# Editing a nanobody against a DUF982 protein

The target is a DUF982 domain-containing protein from Rhizobiaceae.

Target sequence: MHIPDVPWSIAVSVRLQNGSEHIFHGPYDALDFLENEWPLRHGQKYHRAIRSCRAALNKMTPLAIAREDFIAACLEAGMPAKAMPPVFYTGTAGARSTR

Starting nanobody, numbered sequentially rather than by an antibody scheme: QVQLQESGGGLVQPGGSLRLSCAASGDISRIRSMGWYRQSPGKQRELVATISRRGIAAHVYSVKGRFTISRENAKNAWYLQMNSLKPEDTGVYYCHAQRRRYPSSWGQGTQVTVSS

A model of the two together, with the target as the first chain:
């Protein structure tokens, strides 16, 4: 199955528990992190973020909702999240719309 | 571990061009995305551009139309083509690898100086 790399208009920088800041450009990046690297696999916002990132990748939920749910999950897990500077995307879906 | 080595910096006049390169070695299979950051004297390190594993490039608006990030998969190399350089582009440019399950890796930086 091809999963498109569909970016958010404004990426999210998250301070991980190891002290690094990682940039998440869209629900594909976020879902990979939630499923494979999340520090504690519980919490209402953690489960909501998984559902909305999956739904966004299947075009069933707006990208912005997945972004907000991901940020909330990060805060629930004690990982501060902040907006990156605005960027423009080239090459694929990011050129299509704001999300 | 991943080692990053930048090259291609230098002194250039306003309006000139430089091409920065970042070579990655070590456990590159864990790299999720690559980016270029820059740091001017007295300022914080700031994002310039990123490129995902699937090739989606993102640039900050201050470099729109002037800088282009790219990747050459066969060489495990990433590039920043910098055209129409301005004095405010002066700074140390860092290659940055965002890795799965590990802290980010940074290169040591390459100096870019744009002055007349």
């Amino acid at each position: 199955m091809h999963i498109p790399d569909v970016p958010w208009s404004i990426a999210v920088s998250v301070r991980l528990q190891n002290g690094s800041e990682h940039i998440f450009h869209g629900p594909y990046d976020a879902l990979d992190f939630l499923e494979n690297e999340w520090p504690l696999r519980h919490g209402q916002k953690y489960h909501r973020a998984i559902r909305s990132c999956r739904a966004a990748l299947n075009k069933m939920t707006p990208l912005a909702i997945a972004r907000e749910d991901f940020i909330a999950a990060c805060l629930e897990a004690g990982m501060p999240a902040k907006a990156m500077p605005p960027v423009f995307y080239t090459g694929t879906a990011g050129a299509r719309s704001t999300r | 571990q991943v080692q990053l080595q930048e090259s291609g910096g230098g002194l250039v006049q306003p309006g000139g061009s430089l091409r920065l390169s970042c070579a990655a070695s070590g456990d590159i299979s864990r790299i999720r995305s690559m980016g270029w950051y820059r740091q001017s004297p007295g300022k914080q390190r700031e994002l310039v551009a990123t490129i995902s594993r699937r090739g989606i490039a993102a640039h900050v608006y201050s470099v729109k139309g002037r800088f282009t990030i790219s990747r050459e998969n066969a060489k495990n190399a990433w590039y920043l083509q910098m055209n129409s350089l301005k004095p405010e582009d002066t700074g140390v440019y860092y290659c940055h690898a965002q890795r799965r399950r590990y802290p980010s890796s940074w290169g040591q930086g390459t100096q870019v100086t744009v002055s007349s």

All structures and binding changes here are computed predictions, not laboratory measurements.

## The CDR2 loop and CDR3

Binder Arg54 grazes target Ile3 and Asp5, and Ala57 hydrogen-bonds to target Thr90, backbone to backbone. Would changing arginine 54 to leucine and alanine 57 to leucine give a better binder?

Prediction: No, an equivalent one, so the start remains the running best. Leu54 rests against target Asp5 and Tyr28, and Leu57 extends the backbone pairing to target Gly91. Binder Ser104 loses its bond to target Ser20, perhaps offsetting these gains.

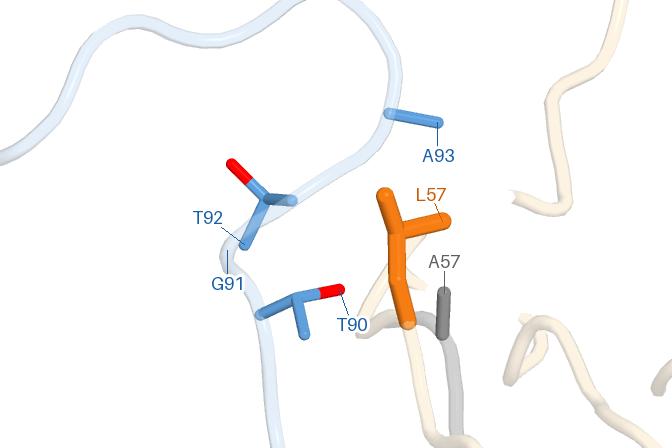
Alanine 57 to leucine beside target Thr90 to Ala93, with the old side chain gray, the new one orange and target residues blue. These views use one predicted model apiece and draw its polar contacts as dashes; a bond that most other predictions lack is treated as absent in the text.

Binder Ile56 touches target Asp5 and Thr92, His59 pairs backbones with target Phe88, and Arg101 bonds to target Glu37. Is the combination of isoleucine 56 to tyrosine, histidine 59 to tryptophan and arginine 101 to serine enhancing, neutral or detrimental?

Prediction: Strongly detrimental. No reliable binding arrangement emerges. The large rings may crowd the interface, but no single edit can be blamed.

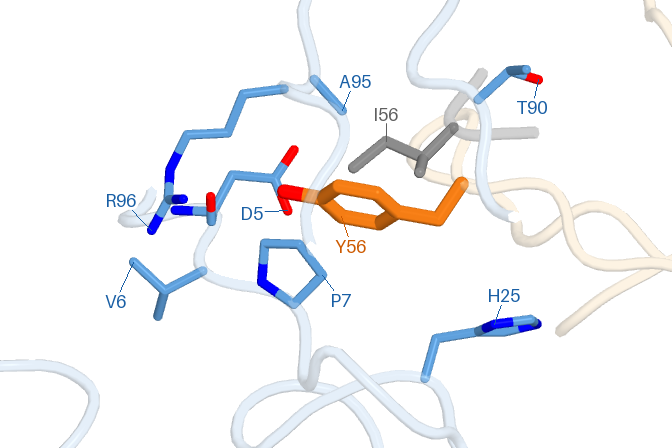
Isoleucine 56 to tyrosine near target Asp5, Pro7, His25 and Thr90.

Binder Arg54 skims target Ile3 and Asp5, and Arg99 skims target His22. How would arginine 54 to serine and arginine 99 to serine change engagement?

Prediction: They leave it about unchanged. Ser54 hydrogen-bonds to target Asp5, while Ser99 finds no lasting partner. Both arginines seem dispensable at this stage.

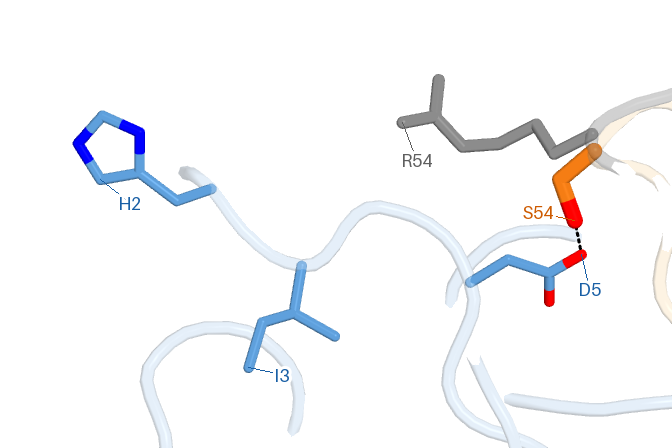
Arginine 54 to serine near target His2, Ile3 and Asp5.

Binder Ala58 sits against target Val87 and Tyr89. Does alanine 58 to serine improve affinity?

Prediction: No, affinity is steady. Ser58 keeps the same neighbours, probably because it is nearly as small as alanine.

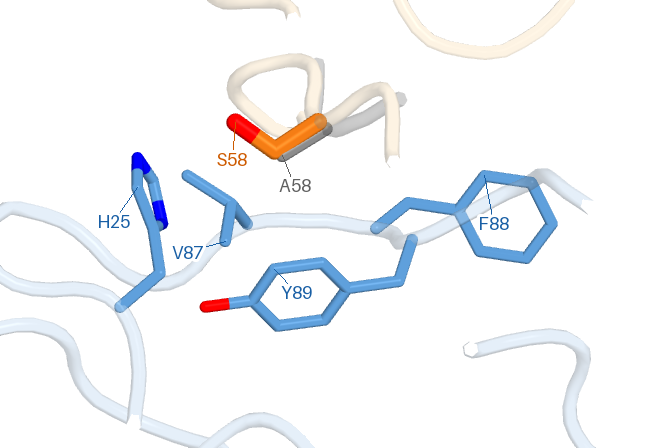
Alanine 58 to serine near target His25, Val87, Phe88 and Tyr89.

Binder Arg101 lies against target Glu37 and bonds to it through its own backbone. After arginine 101 to isoleucine, does the nanobody bind more or less avidly?

Prediction: Apparently neither. Ile101 keeps those contacts and adds a backbone bond to target Asn18, suggesting that this position needs no positive charge.

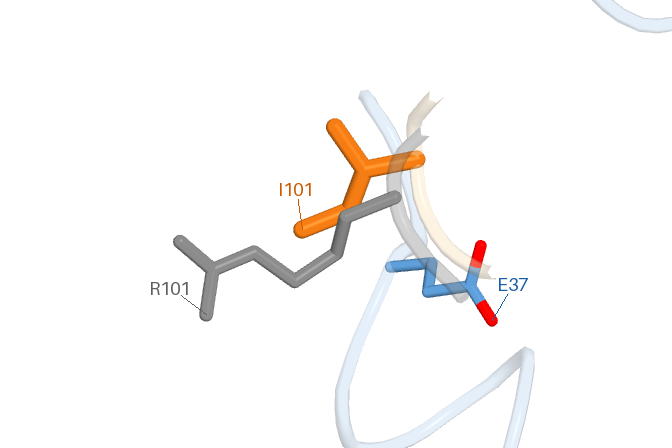
Arginine 101 to isoleucine beside target Glu37.

Binder Ile56 rests on target Asp5 and Thr92. Would isoleucine 56 to arginine give a better binder?

Prediction: Yes, and this candidate becomes the running best. Arg56 forms salt bridges with target Asp5 and Asp29 and touches target His25 and Tyr89. A long, positive side chain plausibly suits this acidic patch better than a hydrocarbon does.

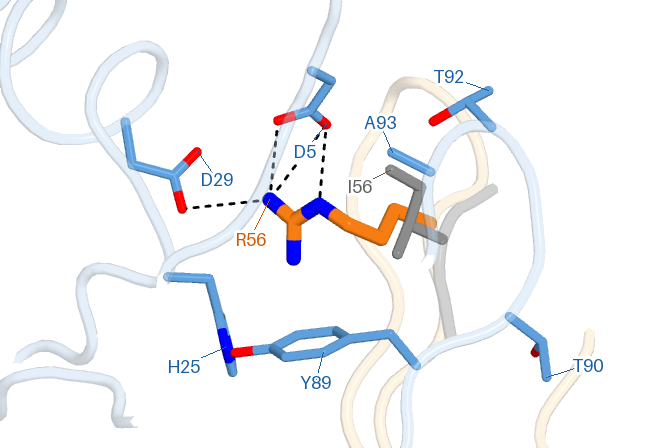
Isoleucine 56 to arginine near target Asp5, His25, Asp29 and Tyr89.

Binder Thr50 hydrogen-bonds to target His25, Arg54 now contacts target Ile3 and Tyr28, and Ala58 meets target Val87 and Tyr89. How would you classify threonine 50 to asparagine, arginine 54 to proline and alanine 58 to leucine together?

Prediction: Strongly detrimental. Asn50 and Leu58 keep the old contacts and add others, but Pro54 drops the bond to target Ile3, and binder Leu47 leaves target Met84. Proline's rigidity or leucine's bulk may be responsible, though the contacts hardly explain so large a fall.

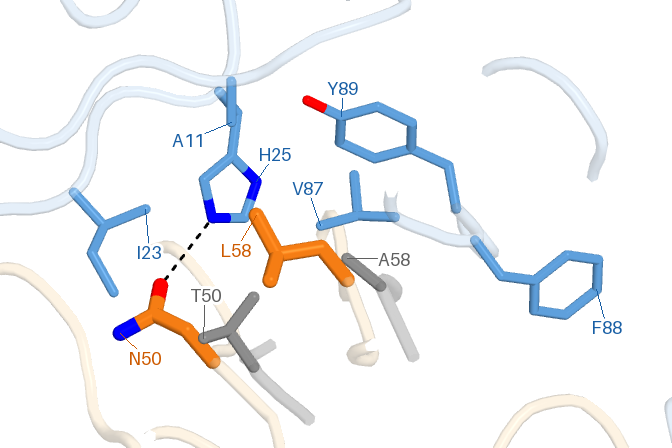
Alanine 58 to leucine and threonine 50 to asparagine near target Ile23, His25, Val87 and Tyr89.

## Around the target's acidic helix

Binder Arg99 brushes target His22 and Glu37, Arg100 forms a salt bridge with target Asp32, and Arg101 bonds to target Asn36 and Glu37. How would arginine 99 to serine, arginine 100 to aspartate and arginine 101 to serine change engagement?

Prediction: They weaken it greatly. Asp100 puts a negative charge near target Asp32, and Ser101 loses hold of the target. Repulsion is a likely contributor, although these edits come as a set.

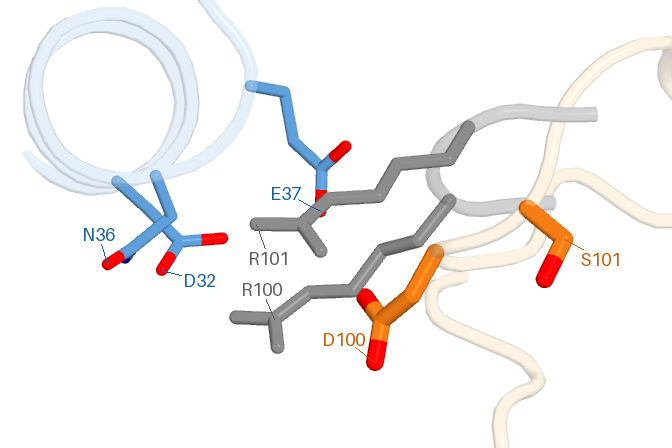
Arginine 100 to aspartate and arginine 101 to serine near target Asp32, Asn36 and Glu37.

Binder Ala57 pairs with target Thr90, Gln98 touches target His22 and bonds to the backbone of target Ile23, and Arg101 bonds to target Asn36 and Glu37. Do alanine 57 to arginine, glutamine 98 to glutamate and arginine 101 to tyrosine improve affinity?

Prediction: Yes, affinity improves, and all three join Arg56 in the running best. The old contacts persist, and Tyr101 also lies against target Glu37. So modest a change does not reveal which edit helps.

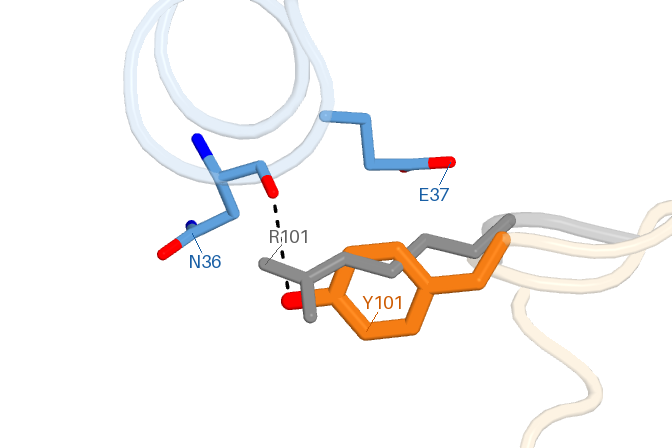
Arginine 101 to tyrosine beside target Asn36 and Glu37.

Binder Arg32, in CDR1, forms a salt bridge with target Glu37. After arginine 32 to valine, is binding more or less avid?

Prediction: Far less avid, it seems. Val32 makes no lasting contact, and binder Thr50 and Arg56 both lose target His25. Arginine's reach and charge probably anchor the binder to the helix and steady neighbouring contacts.

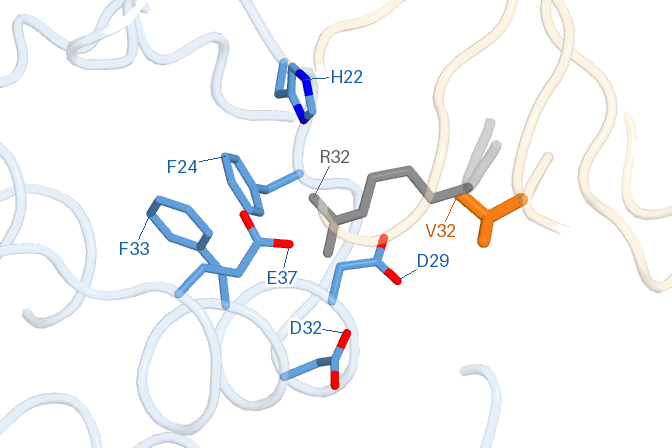
Arginine 32 to valine near target His22, Asp29, Asp32 and Glu37.

Binder Arg100 pairs with target Asp32 and leans on target Glu37. Would arginine 100 to asparagine give a better binder?

Prediction: No, a worse one. Asn100 still touches target Glu37 but cannot form the salt bridge, and binder Arg32 loses its own bridge to that glutamate. Together with the aspartate candidate, this suggests that positive charge matters here.

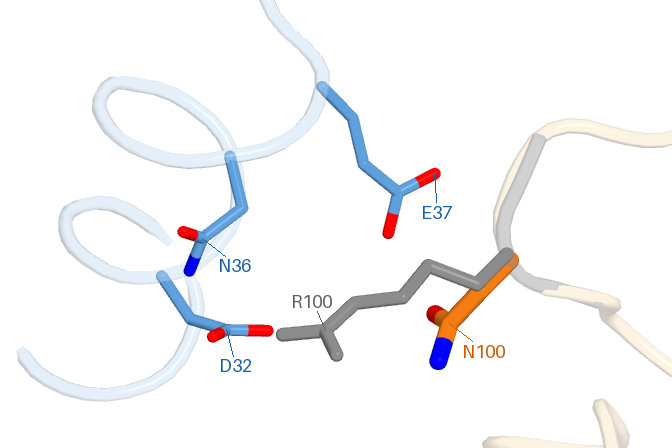
Arginine 100 to asparagine near target Asp32, Asn36 and Glu37.

## The target's strands and nearby acidic residues

Binder Thr50 bonds to target His25, Arg56 bridges to target Asp5 and Asp29, and Ser104 bonds through its backbone to target Ser20. Are threonine 50 to serine, arginine 56 to leucine and serine 104 to leucine, taken together, enhancing, neutral or detrimental?

Prediction: Strongly detrimental. All those bonds disappear, and Leu56 settles against target Pro7 and Tyr89. Binder Arg53 gains salt bridges to target Asp29 and Asp32, apparently too little to repay the scattered losses.

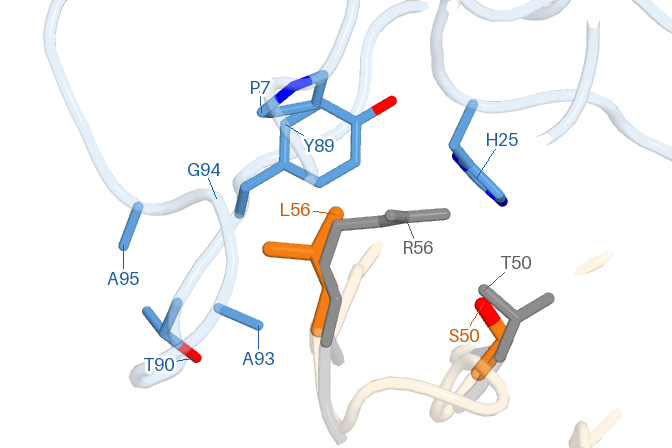
Arginine 56 to leucine and threonine 50 to serine near target Pro7, His25 and Tyr89.

Binder Arg56 pairs with target Asp5 and Asp29, Ala58 nestles against target Val87 and Tyr89, and Ser104 holds target Ser20. How would arginine 56 to threonine, alanine 58 to aspartate and serine 104 to lysine change engagement?

Prediction: They weaken it greatly, leaving no dependable model of the complex. Burying aspartate against hydrophobic residues could be costly, but its effect is not isolated.

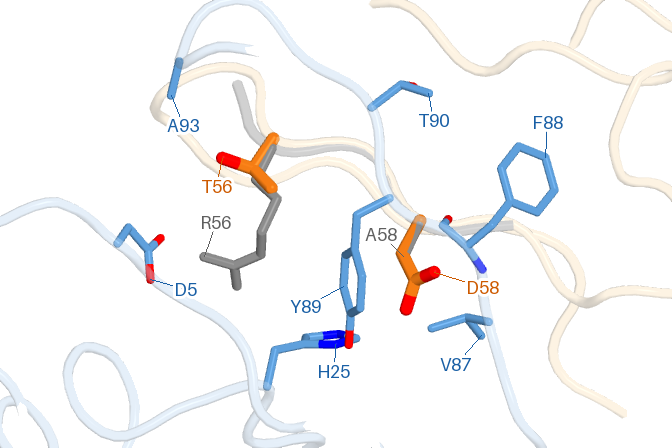
Arginine 56 to threonine and alanine 58 to aspartate, laid onto the earlier design's pose near target Asp5, His25, Val87 and Tyr89.

Binder Arg53 has no stable partner, while Arg56 bridges to target Asp5 and Asp29 and touches target His25 and Tyr89. Do arginine 53 to aspartate and arginine 56 to glutamine improve affinity?

Prediction: Yes, affinity improves, and the running best takes both edits. Asp53 stays clear of the target, and Gln56 keeps only target Tyr89. Binder Arg32 switches from target Glu37 to Asp29, and Arg57 adds a bond to target Thr90. Thinning a crowd of positive charges may let the remaining arginines settle better, so the salt bridges from position 56 appear replaceable.

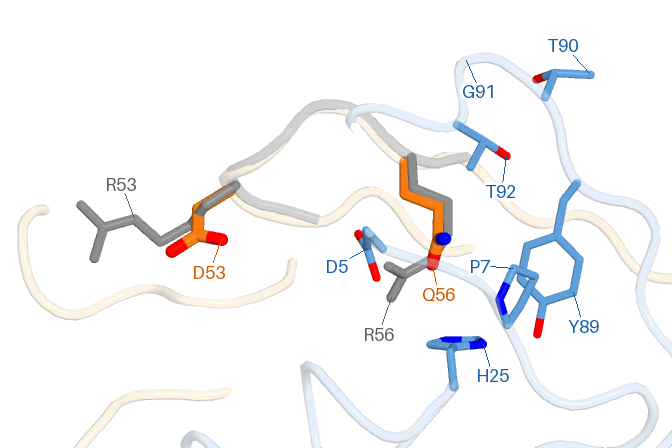
Arginine 56 to glutamine and arginine 53 to aspartate, with target Asp5, His25, Tyr89 and Thr90.

Binder Arg32 now pairs with target Asp29, Thr50 bonds to target His25, and His59 lies along target Phe88. After arginine 32 to lysine, threonine 50 to tyrosine and histidine 59 to phenylalanine, is binding more or less avid?

Prediction: Far less avid, it seems. Lys32 makes no salt bridge, while Tyr50 and Phe59 keep their predecessors' hydrogen bonds. Positive charge alone may not suffice at position 32, though the added rings could also be at fault.

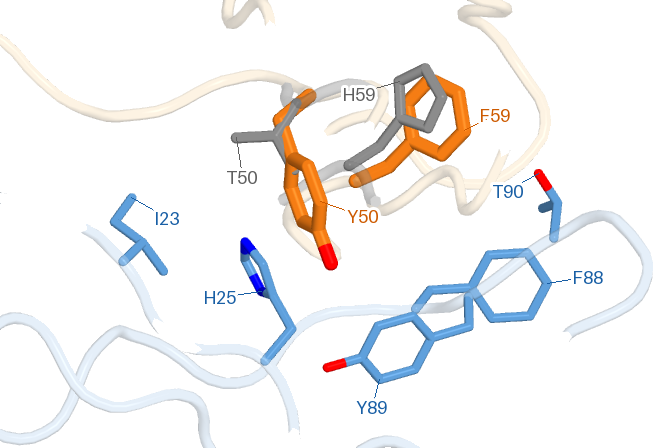
Histidine 59 to phenylalanine and threonine 50 to tyrosine near target Ile23, His25, Phe88 and Thr90.

Binder Arg32 holds target Asp29, and His59 pairs backbones with target Phe88. Would arginine 32 to tyrosine and histidine 59 to lysine give a better binder?

Prediction: No, a far worse one, with no trustworthy placement on the target. Losing Arg32 fits the valine result, but Lys59 may contribute.

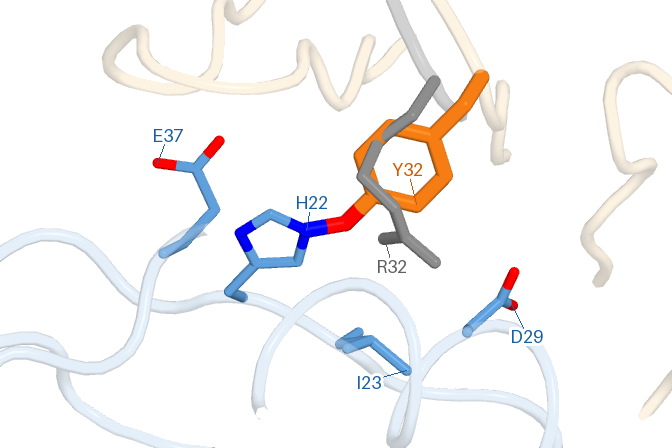
Arginine 32 to tyrosine near target His22, Ile23, Asp29 and Glu37.

## What the target wants

The overall best carries Asp53, Gln56, Arg57, Glu98 and Tyr101. It is predicted to bind far better than the start, with a confidently modelled interface.

Final sequence: QVQLQESGGGLVQPGGSLRLSCAASGDISRIRSMGWYRQSPGKQRELVATISDRGQRAHVYSVKGRFTISRENAKNAWYLQMNSLKPEDTGVYYCHAERRYYPSSWGQGTQVTVSS

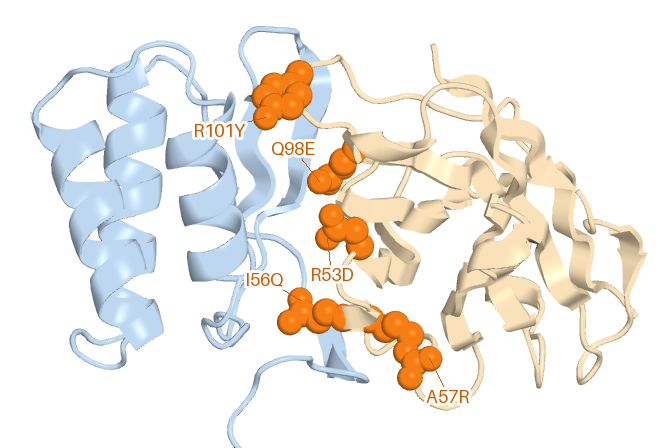
The final complex, with the target pale blue, the binder pale orange and side chains that differ from the start as orange spheres.

The predictions favor binder arginines at 32 and 100, facing target Asp29 and Asp32; replacing either alone weakens predicted binding. In the final design, binder Arg54 also reaches target Asp5 and Asp29. Position 56 does well with a long polar side chain, either arginine or, alongside Asp53, glutamine.

Binder residues 57 and 59 pair backbones with target Thr90 and Phe88, with small alanine or serine favored between them. Binder Leu47 and Tyr61 supply hydrophobic contact, Thr50 bonds to target His25, and Glu98 and Ser104 hold the target strand from Ser20 to Ile23. Position 101 bonds through its backbone and accepts arginine, isoleucine or tyrosine.

The predictions argue most directly against removing Arg32 or Arg100. Negative charge at 100, bulk or charge at 58, and replacements for Thr50, His59 or Ser104 also look risky, although these appear only alongside other edits.